A phenylalanine lies on a beta strand of the YCII-related domain-containing protein from Prochlorococcus, offering an oily surface in a site that also takes in a charged helix and a polar loop. This protein is our target, and the binder is a nanobody that meets it through two loops, CDR2 and CDR3.

Target sequence: MPFFVKTEIIKKEYLINNDLKRKIINEHIDWVKKLKKEGINIKSGFLVDELNRPGDGGLLILEMNNYRNALKIIKNDPMIKNDLVEWKLNEWVDPNKSI

Starting nanobody: EVQLVESGGGLVQPGGSLRLSCAASGRTVSDLTMAWYRQAPGKGRELVAGILGNGPPHYADSVKGRFTISRDNAKNTLYLQMNSLRPEDTAVYYCAAMSADMHYFSWDDPDDFEYWGQGTLVTVSS

The two are predicted to dock like this:
Amino acid sequence: MPFFVKTEIIKKEYLINNDLKRKIINEHIDWVKKLKKEGINIKSGFLVDELNRPGDGGLLILEMNNYRNALKIIKNDPMIKNDLVEWKLNEWVDPNKSI
Amino acid sequence: EVQLVESGGGLVQPGGSLRLSCAASGRTVSDLTMAWYRQAPGKGRELVAGILGNGPPHYADSVKGRFTISRDNAKNTLYLQMNSLRPEDTAVYYCAAMSADMHYFSWDDPDDFEYWGQGTLVTVSS
């Protein structure tokens, strides 16, 4: 089954609002847990640099049968519903996968 | 709710060693991003060392090679092993934590951390 990747970065105006960040990220964490409980193969995390510093945004990986169904799921992400992030959804294609 | 209790501070001579402990309750330490911050008199809190939930440690340049941050999941405890102590290491040392799932933080911004201990004093003096 295909894998889809949602990349995101928080909008600058929300970086300094710790209460809003915490609230919506906690809703996002609960949303991911709910999807895992429903049997969806999903992982969500954030990127760090070579010194283990965050700031390079978030990454969500989702196994789904097609882009349309992946997009339906991703549009329910609290980070997206609350317009906290700039984001993209792409299919990850493994060119080395055996036929 | 997470509670953090530091211990192990004290008076030590220059060149000595000390081990700080931070006992966590309410959540498993592997589910937390945790750090040690220190505050000298009249100064702000500065990062000493941090450790991501399941990730590697990060150290301030001033302590790299002398201090080691670690966790014991069985005891639900964070440690800071401090070797080759110097008078400039004298400070109150604080344990801090937040959910390992929290994005968009900076090691240089203590205000990003949600939970704090009461601190333990380390004095390095002859």

Residues are numbered sequentially along each chain, with no antibody numbering scheme, and all edits are to the binder. Every structure and outcome here is a computed prediction that no experiment has checked.

## Trial 1: Positions 56 and 101

Should we expect p.Pro56Gln with p.Asp101Glu to boost binding over the starting design? Yes, a large boost is predicted.

In CDR2, Gln56 rests against the target's Asn52 as proline does, and its amide adds a hydrogen bond. In CDR3, Glu101 keeps aspartate's contact with target Ile29 while carrying the same charge on a longer arm. Either edit could account for the gain, and both go forward into the current lead.

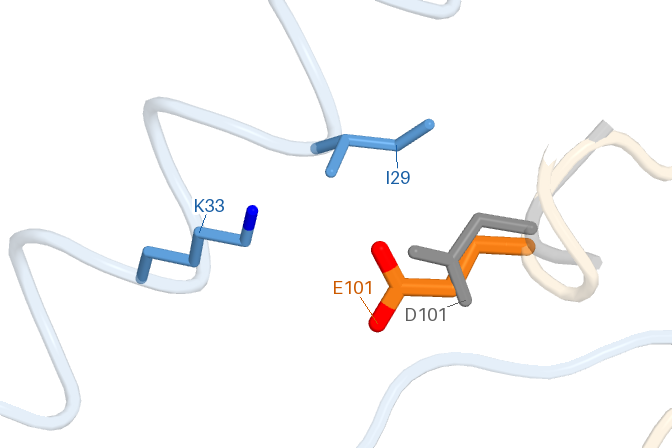
The p.Asp101Glu edit, with the old side chain gray, the new one orange, and target Ile29 and Lys33 blue. Here and below, any dashes link polar atoms that lie close in one sampled model; the discussion ignores those that don't recur across predictions.

## Trial 2: Positions 101 and 107

Would p.Glu101Val with p.Trp107Asp disrupt binding? Yes, predicted binding falls far below that of the current lead.

The binder's Trp107 lies against target Arg53 and donates a hydrogen bond to the backbone of target Asn52. Aspartate has neither the broad ring nor the donor, and valine at 101 puts a shorter, uncharged side chain where glutamate meets target Ile29. The variant has no reliable modelled position, so its contacts are unknown.

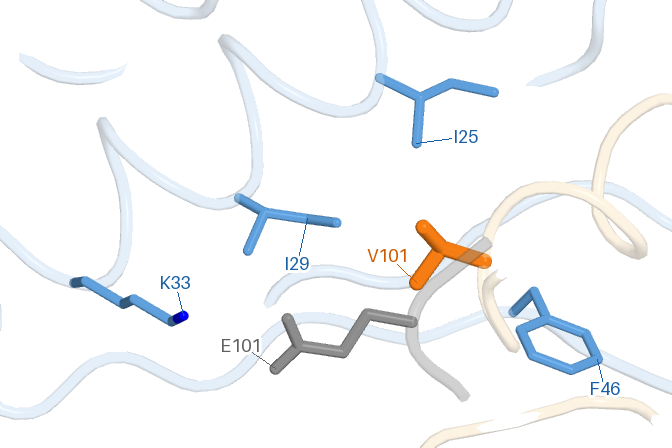
The p.Glu101Val edit with target Ile25, Ile29, Lys33 and Phe46.

## Trial 3: Positions 103 and 107

Does p.His103Asn with p.Trp107Glu bring stronger binding than the current lead's? No, binding is expected to weaken sharply.

The binder's His103 hydrogen-bonds to target Glu8 and nestles against target Ile25 and Phe46. These edits remove its ring along with tryptophan's, plausibly costing much of the close fit, though the new complex is too uncertain to confirm that.

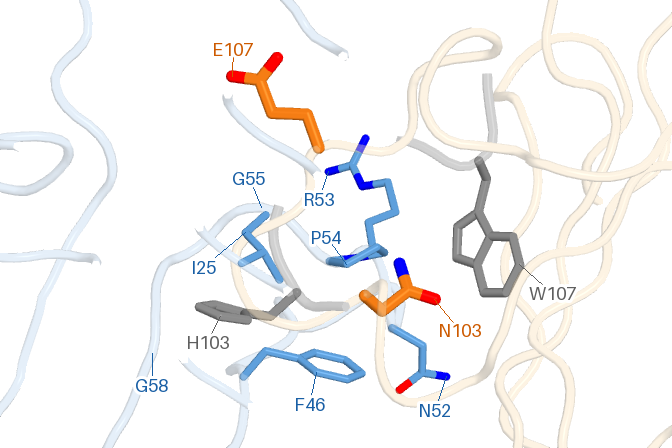
The p.His103Asn and p.Trp107Glu edits, with target residues including Ile25, Phe46, Asn52 and Arg53.

## Trial 4: Positions 102 and 104

True or false: p.Met102Gln with p.Tyr104Val would raise affinity? False; predicted affinity drops far below the current lead's.

The binder's Tyr104 hydrogen-bonds to the target's Glu8 and Gly58 backbone, bonds through its own backbone to target Lys21, and touches target Ile10, Ile25, Gly57 and Met79. Valine keeps only the two isoleucines. Gln102 retains methionine's contact with target Ile25 but trades target Arg22 for a hydrogen bond to Asn26. Neither that bond nor a new contact between binder His103 and target Met79 appears to cover the losses.

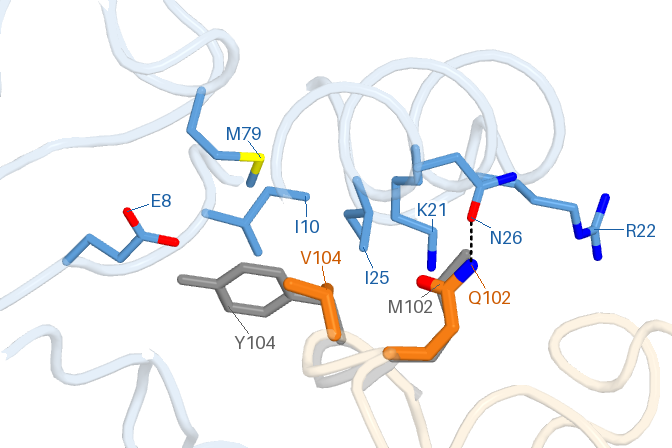
The p.Tyr104Val and p.Met102Gln edits, with target residues including Glu8, Ile10, Arg22, Ile25 and Asn26.

## Trial 5: Positions 56 and 99

Where does p.Gln56Ile with p.Ser99Asp stand relative to the current lead? Behind it, according to the prediction.

Ile56 still touches target Asn52, but its side chain cannot hydrogen-bond. Binder position 99 only grazes target Ile29, whether as serine or aspartate. The cost could lie in isoleucine's branched shape, the missing bond or the added charge, and this pairing cannot separate them.

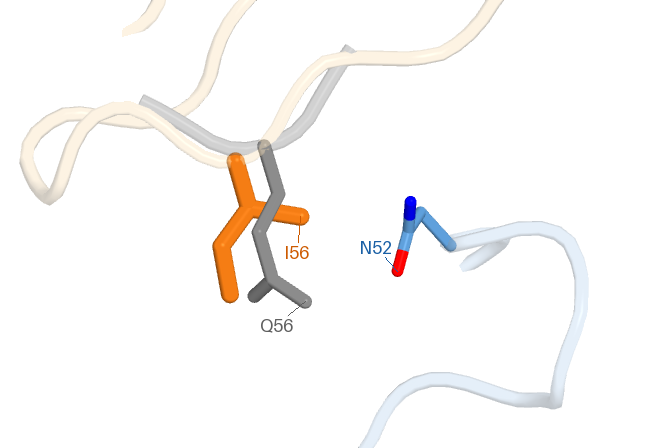
The p.Gln56Ile edit beside target Asn52.

## Trial 6: Positions 101 and 113

Which binds more strongly, the current lead or a variant with p.Glu101Ser and p.Phe113Tyr? The current lead, by a wide predicted margin.

Serine lacks the reach and charge of Glu101, which leans on target Ile29. Tyrosine adds a hydroxyl to a ring that only brushes target Arg22. The variant cannot be placed with confidence, and these modest contacts do not explain so large a drop.

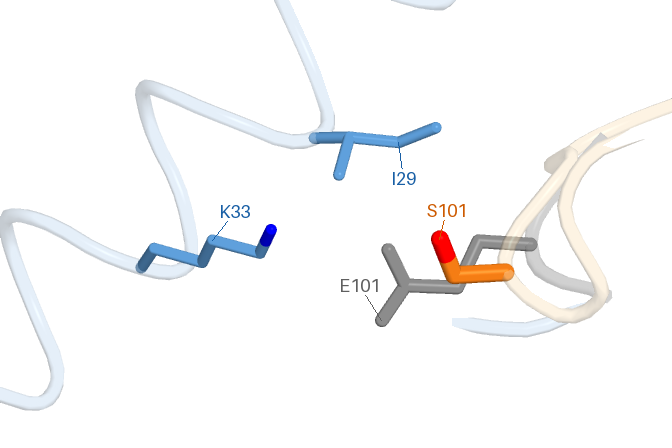
The p.Glu101Ser edit with target Ile29 and Lys33.

## Trial 7: Positions 58 and 105

Should we expect a boost from p.His58Tyr with p.Phe105Met? No, expect a decline from the current lead.

Tyr58 touches target Leu51 and Arg53 but loses histidine's hydrogen bond to the Leu51 backbone. Met105 keeps target Pro54, which binder Trp107 now also touches, but gives up phenylalanine's contact with target Phe46. Both the lost bond and the lost pairing of aromatic rings are plausible costs.

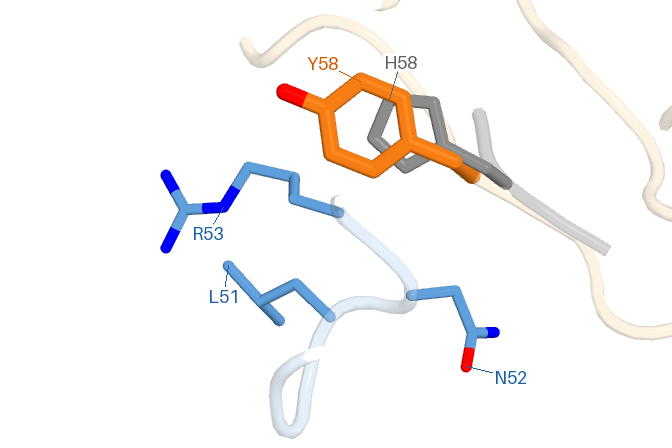
The p.His58Tyr edit with target Leu51, Asn52 and Arg53.

## Trial 8: Positions 57 and 104

Would p.Pro57Thr with p.Tyr104His disrupt binding? No, the pair enhances predicted binding, and both edits join the current lead.

Thr57 makes the same backbone hydrogen bond to target Asn52 as proline. His104 gives up target Met79 and Gly58 and picks up Ile9, while preserving tyrosine's bonds to target Glu8 and Lys21 and its fit against Ile10, Ile25 and Gly57. A smaller polar ring seems to be enough here.

Elsewhere, binder Glu101 gains a salt bridge to target Lys33, and binder Asp112 a hydrogen bond to target Asn18. Some of the benefit may therefore be indirect.

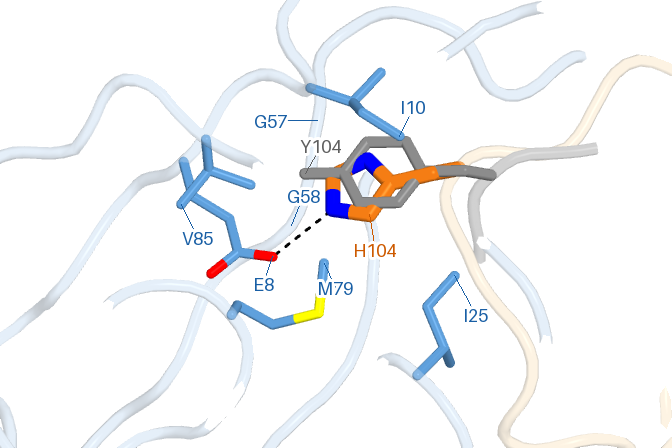
The p.Tyr104His edit, with target residues including Glu8, Ile10, Ile25 and Met79.

## Trial 9: Positions 103 and 104

Does p.His103Pro with p.His104Phe bind more tightly than the current lead? No, modelled binding is much weaker.

Most nonpolar contacts survive: Pro103 still meets target Ile25 and Phe46, and Phe104 sits among target Ile10, Ile25 and Met79. But both histidines' hydrogen bonds to target Glu8 vanish, as do the bonds from binder 104 to target Lys21 and binder Asp112 to target Asn18. Covering a carboxylate while removing its partners is probably expensive.

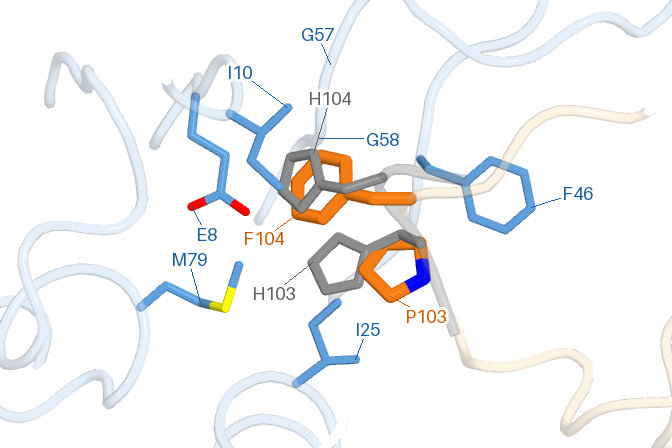
The p.His104Phe and p.His103Pro edits, with target residues including Glu8, Ile10, Ile25 and Phe46.

## Trial 10: Positions 104 and 111

True or false: p.His104Pro with p.Asp111Tyr would improve on the current lead's affinity? False; computed affinity falls steeply.

Proline cannot replace the bond from His104 to target Glu8, and its rigid backbone may distort CDR3. Asp111 bonds to target Arg22 through its backbone, which tyrosine could in principle do too. No dependable structure emerges to check either idea.

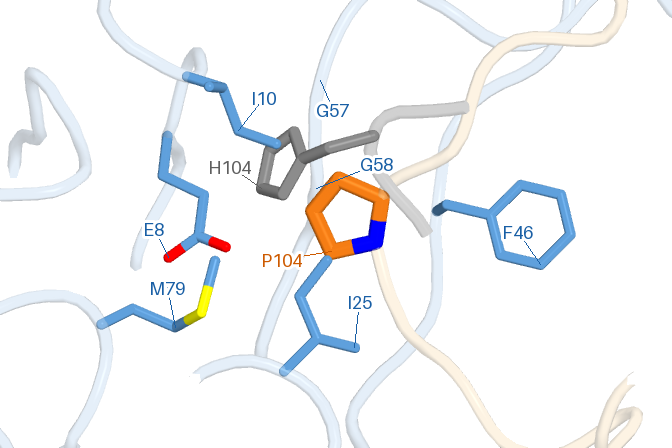
The p.His104Pro edit, with target residues including Glu8, Ile10 and Ile25.

## Trial 11: Positions 107 and 112

Where does p.Trp107Phe with p.Asp112Asn place against the current lead? Far behind in predicted binding.

Phe107 keeps target Pro54 but loses Arg53 and, lacking tryptophan's ring NH, the bond to the target's Asn52 backbone. Neutral Asn112 keeps its backbone bond to target Arg22 but loses the salt bridge to Lys21 and the bond to Asn18.

These conservative-looking edits also reach further. Binder His103 loses its bond to target Glu8, binder His104 its bond to target Lys21, and binder Glu114 its contact with target Arg22. A new backbone bond between binder Phe105 and target Gly55 apparently cannot compensate.

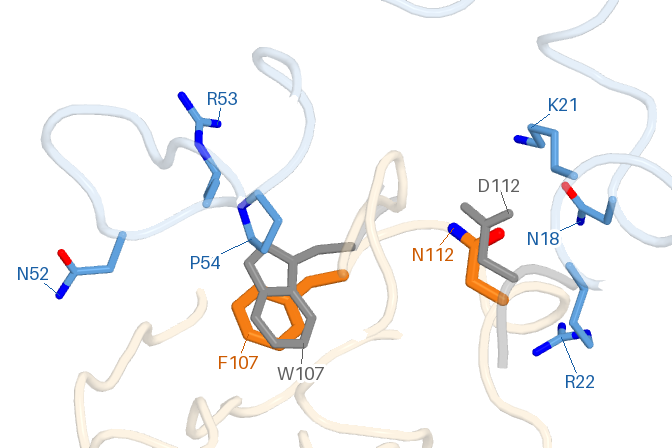
The p.Asp112Asn and p.Trp107Phe edits with target Asn18, Lys21, Arg22, Asn52, Arg53 and Pro54.

## Trial 12: Positions 57 and 100

Rank p.Thr57Leu with p.Ala100Trp against the current lead: which binds more strongly? The current lead is predicted to be far stronger.

Leu57 preserves the backbone bond to target Asn52, and Trp100, like alanine, scarcely reaches target Phe46, so local contacts explain little. Binder His103 and Asp112 do lose their bonds to target Glu8 and Asn18, respectively, suggesting that the added bulk shifts CDR3.

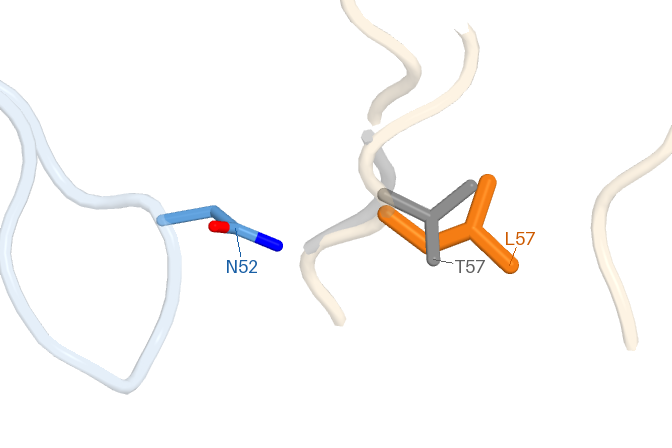
The p.Thr57Leu edit beside target Asn52.

## Trial 13: Positions 52 and 105

Should we expect p.Leu52Gln with p.Phe105Val to strengthen binding? No, expect a large decline from the current lead.

The binder's Leu52 and Phe105 both press against target Phe46, and Phe105 also meets target Pro54. Making one polar and the other small probably breaks up this hydrophobic cluster, although the variant's placement is too uncertain to show it.

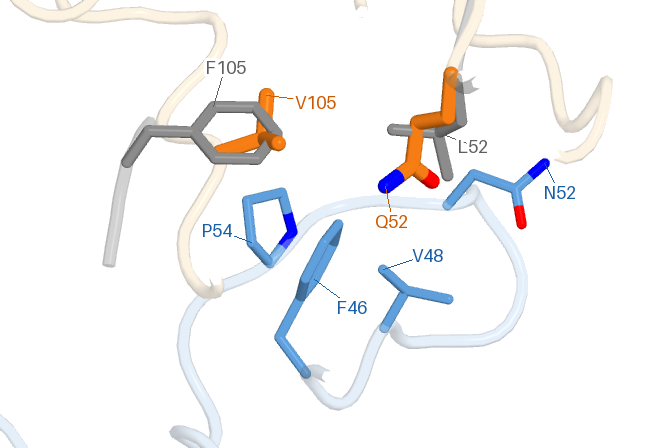
The p.Phe105Val and p.Leu52Gln edits laid onto the current lead's pose, with target Phe46, Val48, Asn52 and Pro54.

## Trial 14: Positions 109 and 111

Would p.Asp109Gln with p.Asp111Tyr disrupt binding? No, predicted binding looks about the same, and the current lead stays.

Tyr111 keeps the backbone bond to target Arg22, which points toward proline as the likelier problem in trial 10. Gln109 makes no lasting contact, and target Asn18 loses its hydrogen bonds to both binder Asp109 and Asp112. Those bonds seem to be worth little, perhaps because water readily replaces them.

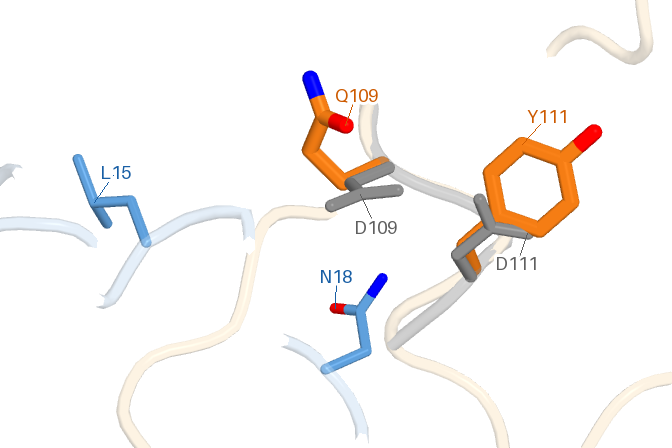
The p.Asp111Tyr and p.Asp109Gln edits with target Leu15 and Asn18.

## Trial 15: Positions 99 and 101

Does p.Ser99Gly with p.Glu101Arg give stronger binding than the current lead? No, predicted binding weakens greatly.

Arg101 still touches target Ile29, but it replaces the salt bridge to target Lys33 with two positive charges close together. Repulsion is a likely cost. Gly99 loses serine's faint contact with Ile29 and may loosen the loop, and binder Asp112 again lets go of target Asn18.

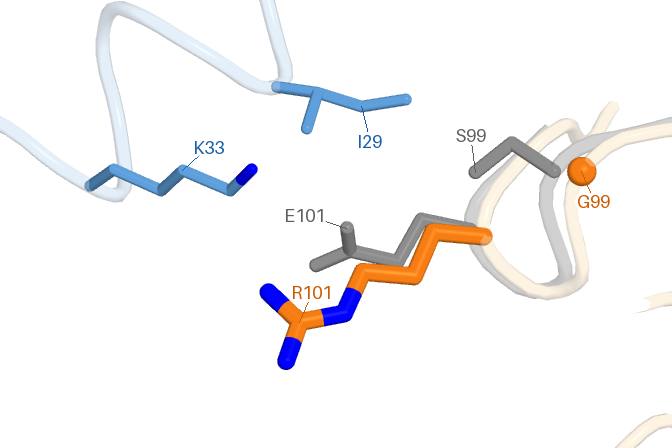
The p.Glu101Arg and p.Ser99Gly edits with target Ile29 and Lys33.

## Trial 16: Positions 56 and 109

True or false: p.Gln56Pro with p.Asp109Ala would raise affinity over the current lead's? True, predicted affinity rises, and both edits are kept.

Proline returns to 56, touching target Asn52 without glutamine's hydrogen bond, and Ala109 drops aspartate's bond to target Asn18. Binder His103 gains a contact with target Met79, while binder His104 loses its backbone bond to target Lys21 and binder Asp112 its bonds to target Asn18 and Arg22. These contacts do not readily explain the gain, which may come from a more favorable loop shape.

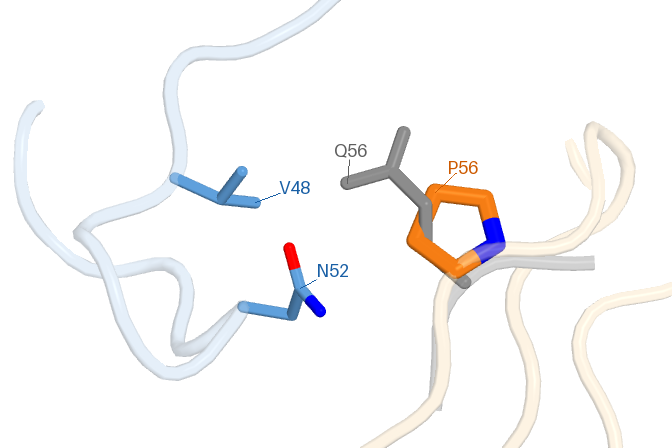
The p.Gln56Pro edit with target Val48 and Asn52.

## What this target wants

The trial 16 design ranks best overall, with predicted binding far better than the start's. Its net edits are p.Pro57Thr, p.Asp101Glu, p.Tyr104His and p.Asp109Ala.

Final sequence: EVQLVESGGGLVQPGGSLRLSCAASGRTVSDLTMAWYRQAPGKGRELVAGILGNGPTHYADSVKGRFTISRDNAKNTLYLQMNSLRPEDTAVYYCAAMSAEMHHFSWDAPDDFEYWGQGTLVTVSS

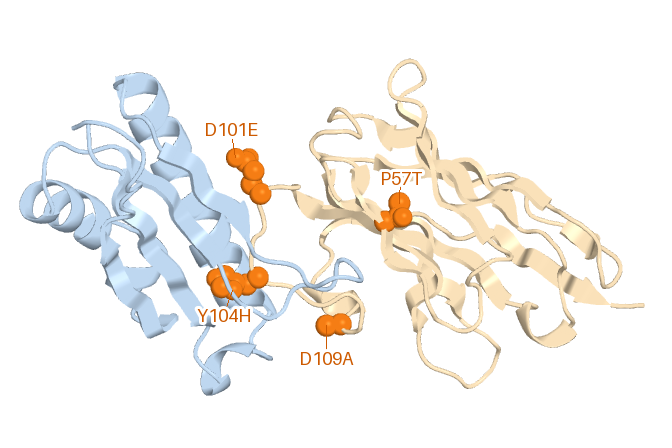
The whole final complex, with the target pale blue, the binder pale orange, and side chains that differ from the start as orange spheres.

Because the edits come in pairs, each position's preference is an inference. The predictions favor hydrogen-bonding rings at binder 103 and 104 to partner target Glu8, with histidine at both in the best design. They favor hydrophobic Leu52 and Phe105 against target Phe46, and Met102 against target Ile25. Along the target's loop, they favor binder His58 and Trp107, whose rings both pack and bond to the backbone. On the helix, they favor acids facing lysines: binder Glu101 for target Lys33, and binder Asp112 for target Lys21.

Binder positions 109 and 111 look more forgiving, and hydrogen bonds to target Asn18 or from the side chain at binder 56 appear dispensable. The predictions argue against stripping target Glu8 of its partners, shrinking the aromatic residues at binder 105 and 107, or placing a positive charge beside target Lys33. They also suggest caution with added bulk at binder 57 and 100.